User: Which surface of the target does this nanobody cover? The target is a bacteriocin immunity protein from Bacillota.

Target: MNQDKKLALIEKVNGLLGDLNKTVETNNEVKTLIQTAYNSINKPEKTTQKYNEISDAIREMNGTFQEVALQKEYQFSPEQNDIINKLRTLSREPMSQKGIGTINGVVW

Starting nanobody: EVQLVESGGGLVQPGRSLTLSCAASGFTVDTYKMGWYRQAPGKQRELVAAIDLTFTSYADSVKGRFTISRDNAKNSIYLQMNSLRPEDTALYYCAARERGTEKNYWGQGTQVTVSS

Computed backbone of the complex, before any changes:
Amino acid sequence: MNQDKKLALIEKVNGLLGDLNKTVETNNEVKTLIQTAYNSINKPEKTTQKYNEISDAIREMNGTFQEVALQKEYQFSPEQNDIINKLRTLSREPMSQKGIGTINGVVW
Amino acid sequence: EVQLVESGGGLVQPGRSLTLSCAASGFTVDTYKMGWYRQAPGKQRELVAAIDLTFTSYADSVKGRFTISRDNAKNSIYLQMNSLRPEDTALYYCAARERGTEKNYWGQGTQVTVSS
């Protein structure tokens, strides 16, 4: 994936994280999880480093969201779930570029 | 043409407050990642605060004392600096990064001096 495509994916992920962040109240644990994912992706300086953080950041965030929802500590709205699903789909692109899911590698 | 113009710096006593302003032209401030950096003599430029989309972030040294904000109507960002300390003395720069690129833009800076 060239530099422009990496930048475009980072921006699309950041946009969805921003949209999700708007839907959660300031003092809510879920908002803290969204901020953590954003920080993990955006704290590195280089585009390739940001791009490589997407998969792990989104997976960790969504895994914790699943735990919070199962424990009934937070109810995700249909709008929030739609954004979460889009983020999950986008987070798989860096994995395919890193060779994750290769014929000879770990199967997804 | 992208331009960033900082203002609001000055000489203040420790414990006092200042508000820095950055007026932007050539783009709208909600379409770029915006931030405040500072550089003291002989030191590296460091990020102080950033605002991007609905996120804000702060250096650990200023958390709880400084607040970044954005006013889309005035096409400006601000840094409210409370409980100023001598170590906050620096040249403060407004910075902007065009979203989806690696292009960064800088103002010329505004001096903040915290001294008795």

Model: It covers a mostly helical surface. Its CDR2 loop lies against target residues from Asn14 to Lys22 and Ile34 to Tyr38, while CDR3 reaches the target's Glu11 and Thr47. All structures and binding outcomes here are computed predictions, not experimental findings. Each trial is compared with the template, the best design so far.

User: Tell me whether changing the binder's Phe55 to Leu affects binding.

Model: It seems to: predicted binding weakens sharply. In CDR2, Phe55 nestles among the target's Leu17, Gly18, Asn21, Ile34, Gln35 and Tyr38. The variant has no reliable pose, suggesting that leucine cannot fill the ring's space.

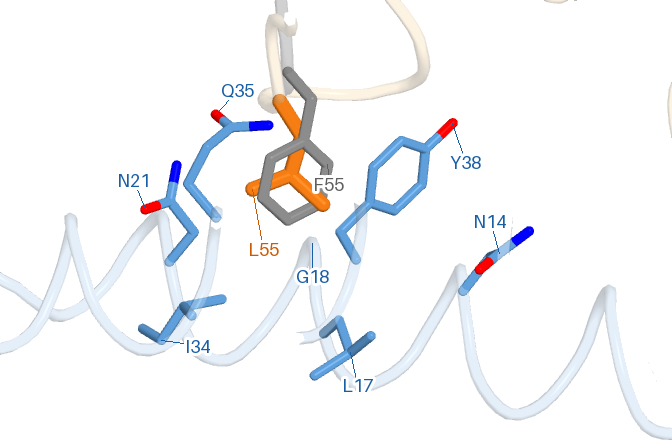
Phe55 to Leu near target Leu17, Ile34 and Tyr38, with the old side chain gray, the new one orange and target residues blue. Dashes in these pictures mark polar contacts in a single prediction; only those that persist from model to model count as bonds in the text.

User: Is it correct that the Asp52 to Val variant outperforms the template?

Model: No, it is predicted to do far worse. Asp52 in CDR2 touches and hydrogen-bonds to target Tyr38. Valine's side chain cannot make that bond, which may explain why the binder's placement becomes uncertain.

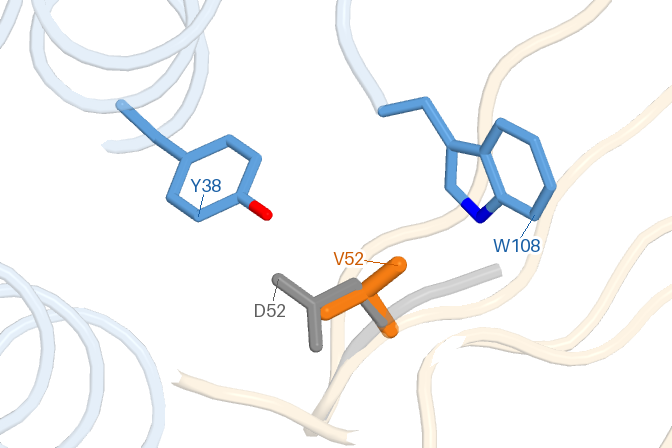
Asp52 to Val, with target Tyr38 and Trp108.

User: Is binding preserved, improved or reduced following Asp52 to Ser?

Model: Greatly reduced, in the prediction, again without a dependable pose. Serine can form hydrogen bonds, but may lack the reach or charge that suits aspartate to target Tyr38.

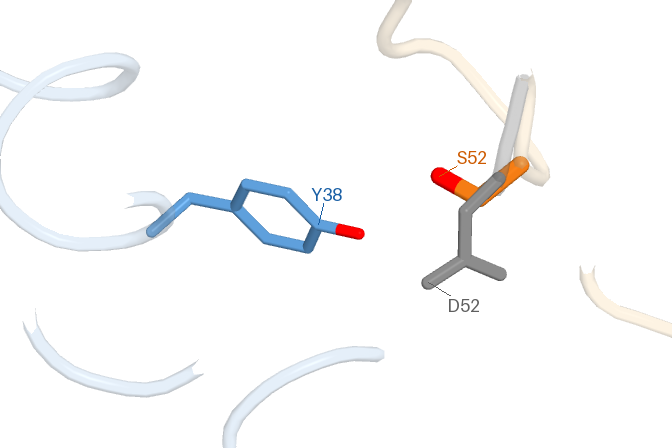
Asp52 to Ser, laid onto the template's pose beside target Tyr38.

User: In your opinion, does Gly100 to Leu push affinity up or down?

Model: Up, as modelled. Gly100 in CDR3 only grazes target Leu7 and Glu11. Leucine rests against that glutamate, and binder Glu102 gains contact with target Leu7, so the added bulk probably fills a gap. This variant becomes the template.

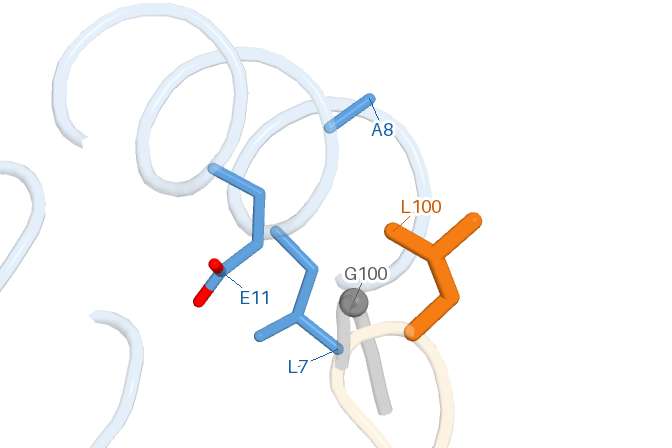
Gly100 to Leu, with target Leu7, Ala8 and Glu11.

User: True or false: with Leu100 to Val, the binder no longer binds as well as the template.

Model: True, it is expected to bind far less well. Valine hardly reaches target Leu7 and Glu11, and binder Arg99 loses its salt bridge to that glutamate. Leucine's extra length seems to matter.

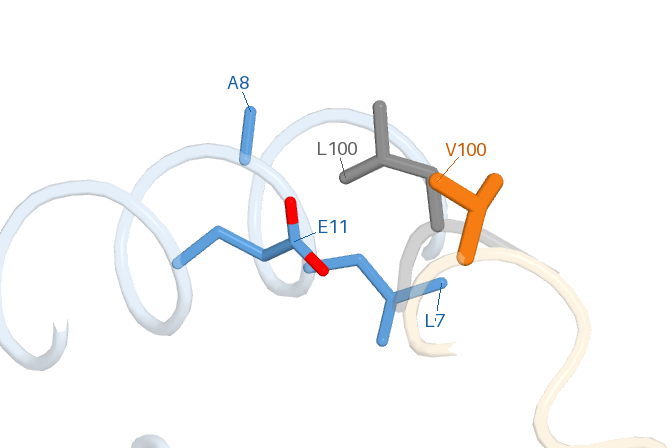
Leu100 to Val, with target Leu7, Ala8 and Glu11.

User: Tell me whether Leu53 to Tyr affects binding.

Model: It seems to: predicted binding improves. Leu53 in CDR2 touches only target Asn14. Tyrosine keeps that contact, adds target Gly15, and hydrogen-bonds to both the side chain and backbone of target Glu11. Binder Thr54 also settles against target Gly18. A ring with a polar tip apparently suits this patch, although binder Asp52 now sits near the like-charged Glu11. Tyr53 joins the template.

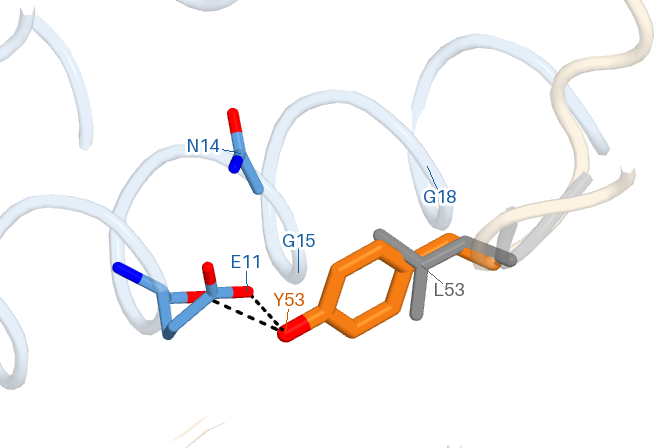
Leu53 to Tyr, with target Glu11, Asn14 and Gly15.

User: Is it correct that Tyr53 to Trp plus Phe55 to Pro outperforms the template?

Model: No, the pair is predicted to fall far short, with no trustworthy pose. It removes the hydroxyl facing target Glu11 and the ring beside target Ile34, and proline may distort the loop. Either substitution could be responsible.

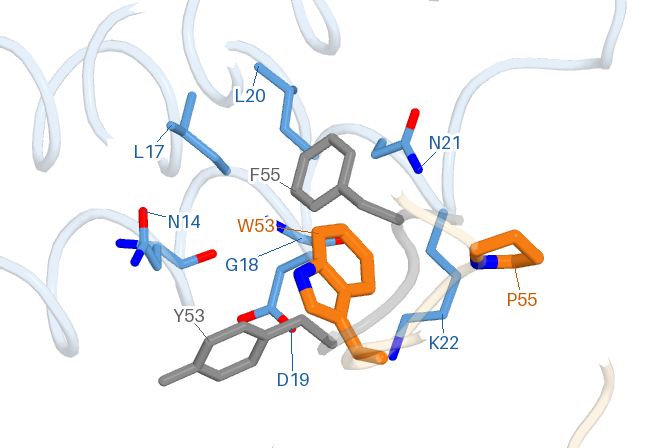
Tyr53 to Trp and Phe55 to Pro, laid onto the template's pose near target Asn14, Gly18 and Asn21.

User: Is binding preserved, improved or reduced following Phe55 to Gln with Thr101 to Ile?

Model: Predicted binding is much reduced, and the binder cannot be placed with confidence. Thr101 in CDR3 only brushes target Leu7, so losing Phe55's extensive packing is the likelier cause, though this trial cannot separate them.

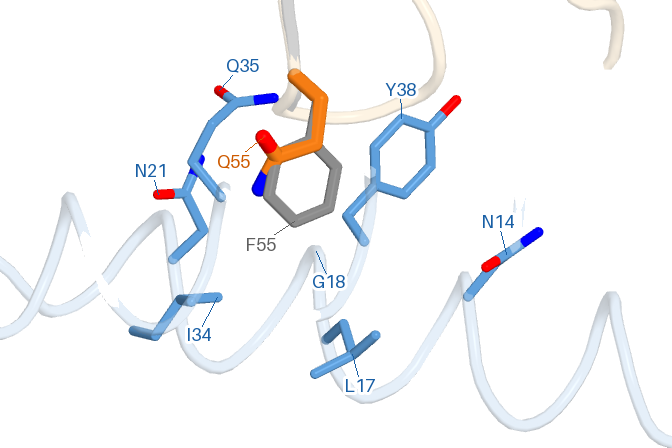
Phe55 to Gln, laid onto the template's pose near target Leu17, Ile34 and Tyr38.

User: Do Asp52 to Glu and Thr54 to Ser together push affinity up or down?

Model: Far down, as computed. Ser54 keeps threonine's contacts with target Gly18, Asn21 and Lys22. Glu52 still hydrogen-bonds to target Tyr38 but no longer lies against it, and binder Leu100 loses its packing with target Glu11. The longer acid may disturb the fit.

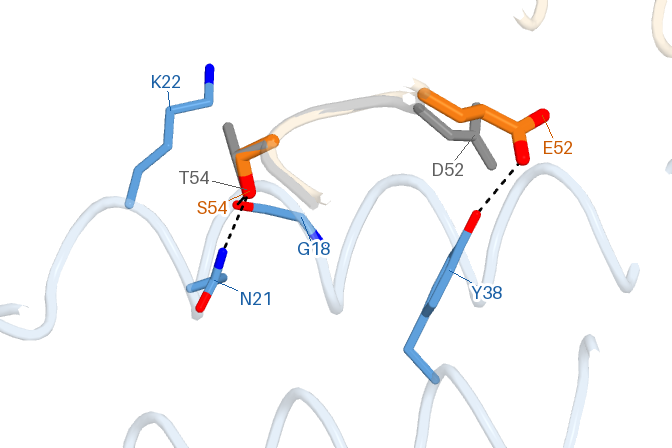
Asp52 to Glu and Thr54 to Ser, with target Gly18, Asn21 and Tyr38.

User: True or false: with Tyr53 to Arg, the binder no longer binds as well.

Model: True, modelled binding is far weaker. Arginine keeps the backbone bond to target Glu11, forms a salt bridge with it, and still touches target Asn14 and Gly15. Binder Thr54 loses its packing against target Gly18, but the contacts do not explain so large a drop.

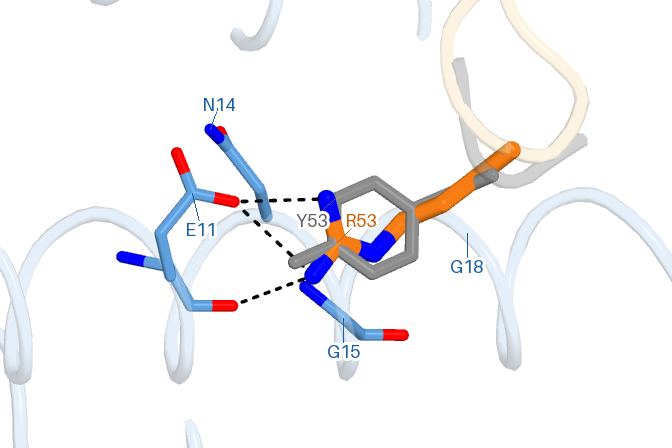
Tyr53 to Arg, with target Glu11, Asn14 and Gly15.

User: Tell me whether Thr54 to Ser with Ser57 to Asn affects binding.

Model: It seems to: computed binding improves. Ser54 retains the hydrogen bonds to target Gly18 and Asn21. Further along CDR2, Ser57 has no steady partner, whereas the longer asparagine hydrogen-bonds to target Asn39. That bond plausibly helps, though neither substitution is tested alone. Both enter the template.

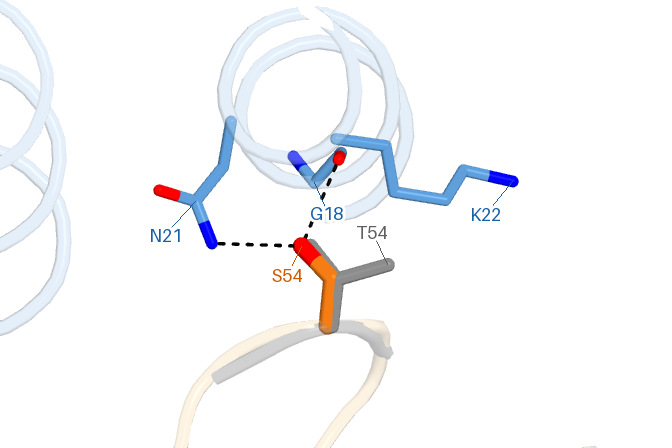
Thr54 to Ser, with target Gly18, Asn21 and Lys22.

User: Is it correct that the Glu102 to Arg variant outperforms the template?

Model: No, predicted performance is on par. Glu102 in CDR3 hydrogen-bonds to target Thr47 and pairs with target Lys50. Arginine instead bonds to the backbone and acidic side chain of target Glu45, while sitting near that lysine's positive charge. Both touch target Leu7. The exchange seems to balance out, and Glu102 stays.

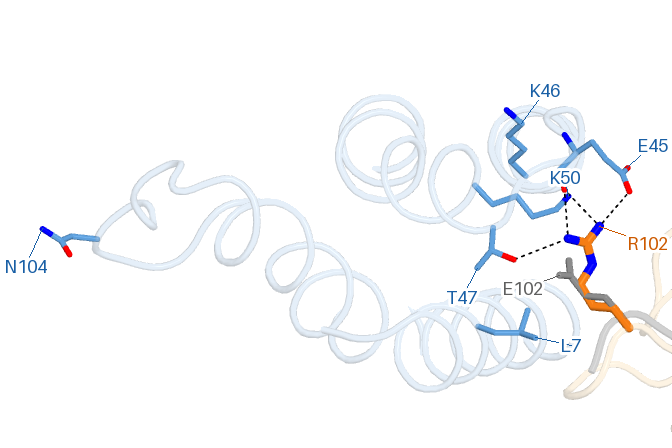
Glu102 to Arg, with target Leu7, Glu45, Thr47 and Lys50.

User: Is binding preserved, improved or reduced following Arg97 to Tyr?

Model: Strongly reduced, as modelled. Arg97 in CDR3 leans on target Trp108, near target Lys50. Tyrosine instead bonds to the backbone of target Glu45, and the binder shifts. CDR3 gains other contacts, but binder Tyr53 loses its bonds to target Glu11, probably a costly trade.

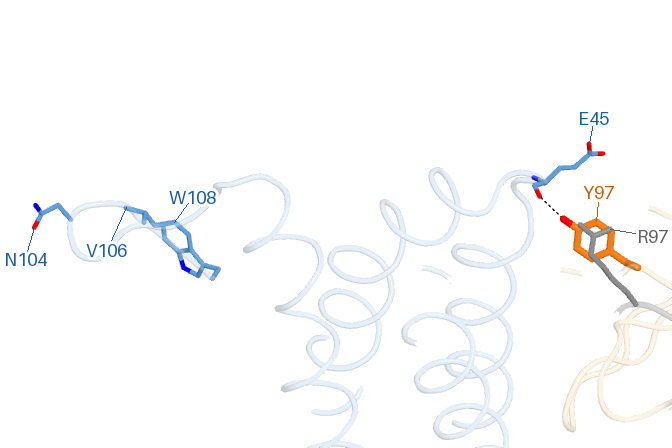
Arg97 to Tyr, with target Glu45 and Trp108.

User: Would you expect Lys33 to Leu with Tyr53 to Ser to push affinity up or down?

Model: Steeply down, the prediction suggests, with no convincing pose. Lys33 in CDR1 lies against target Trp108, a contact leucine may alter, while serine is probably too short to replace tyrosine at target Glu11. Their separate effects are unknown.

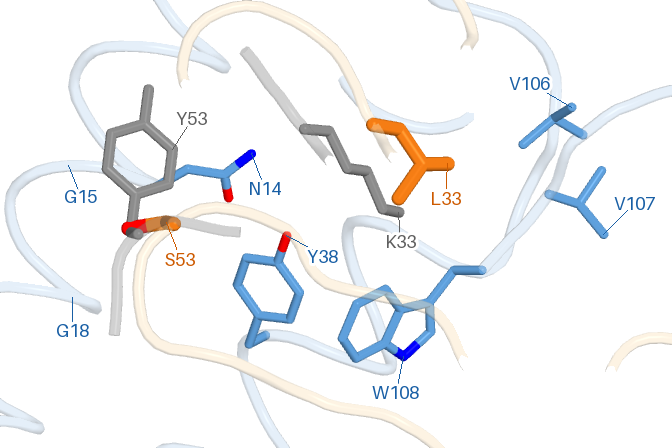
Lys33 to Leu and Tyr53 to Ser, with target Asn14, Gly15 and Trp108.

User: True or false: with Tyr53 to Phe and Ser54 to Thr, the binder no longer binds as well.

Model: True, it is predicted to bind less well. Phenylalanine still meets target Asn14 and Gly15 but lacks the hydroxyl for bonding to target Glu11. Thr54 keeps serine's contacts, while binder Asn57 loses its bond to target Asn39. Both losses may contribute.

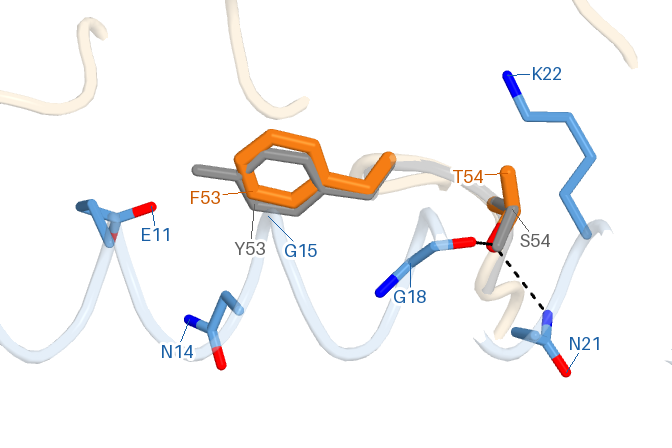
Tyr53 to Phe and Ser54 to Thr, with target Glu11, Asn14 and Asn21.

User: Tell me whether Lys33 to Tyr affects binding.

Model: It seems to: predicted binding weakens greatly. Tyrosine gives up lysine's contact with target Trp108 and merely skims target Tyr38, while binder Leu100 loses its packing against target Glu11. A rigid ring may fit poorly where the flexible chain lies.

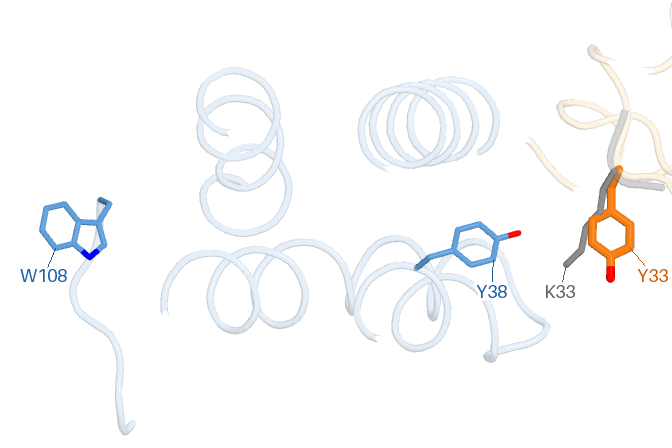
Lys33 to Tyr, with target Tyr38 and Trp108.

User: Is it correct that the Arg97 to Leu variant outperforms the template?

Model: No, their computed binding is about equal. Leucine keeps the contact with target Trp108 and removes a positive charge near target Lys50, so that repulsion seems minor. Arg97 stays.

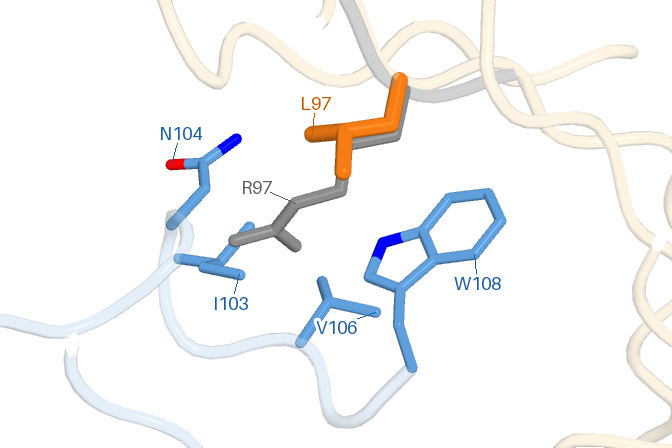
Arg97 to Leu, with target Val106 and Trp108.

User: Is binding preserved, improved or reduced following Arg97 to Lys?

Model: Preserved, in the prediction. Lysine makes no lasting target contact, suggesting that this position's packing against target Trp108 is dispensable. The template is unchanged.

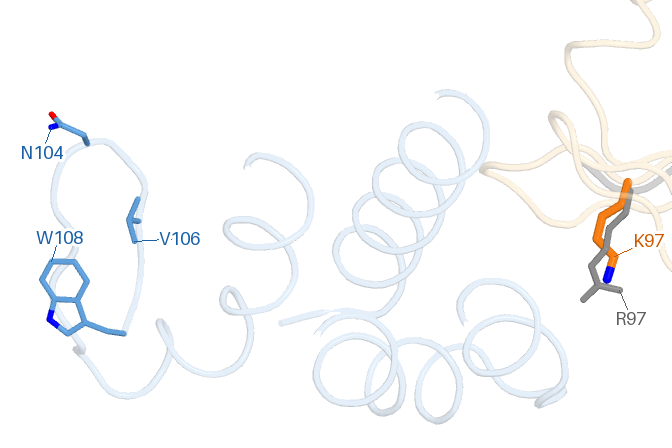
Arg97 to Lys, with target Val106 and Trp108.

User: Which design ranks best overall?

Model: The one combining Leu53 to Tyr, Thr54 to Ser, Ser57 to Asn and Gly100 to Leu. It has a confidently modelled interface and is predicted to bind far better than the start.

Its sequence: EVQLVESGGGLVQPGRSLTLSCAASGFTVDTYKMGWYRQAPGKQRELVAAIDYSFTNYADSVKGRFTISRDNAKNSIYLQMNSLRPEDTALYYCAARERLTEKNYWGQGTQVTVSS

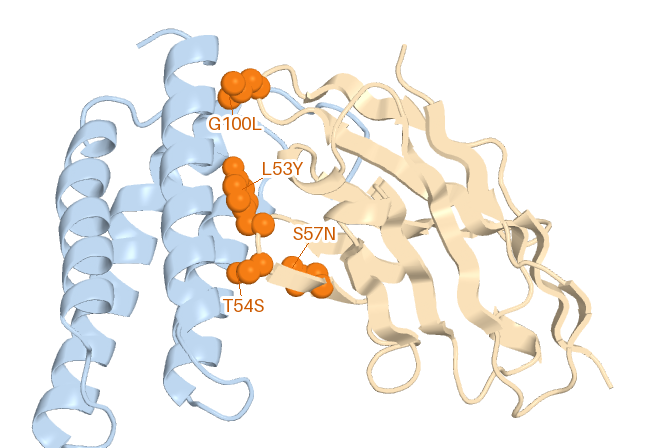
The whole complex, with the target pale blue, the binder pale orange and side chains that differ from the start as orange spheres.

User: What does this target want from a binder?

Model: The predictions favor an interface carried by CDR2: aspartate at 52 against target Tyr38, tyrosine at 53 bonding to target Glu11, and phenylalanine at 55 between target Leu17 and Ile34. They also favor serine at 54 together with asparagine at 57, reaching target Asn21 and Asn39. Support comes from binder Lys33 against target Trp108, and binder Arg99 and Leu100 at target Glu11.

Binder position 97 tolerates arginine, leucine or lysine, and 102 takes glutamate or arginine. The predictions argue against tyrosine at 33 or 97, glycine or valine at 100, and replacing Asp52, Tyr53 or Phe55, even when a new salt bridge is on offer.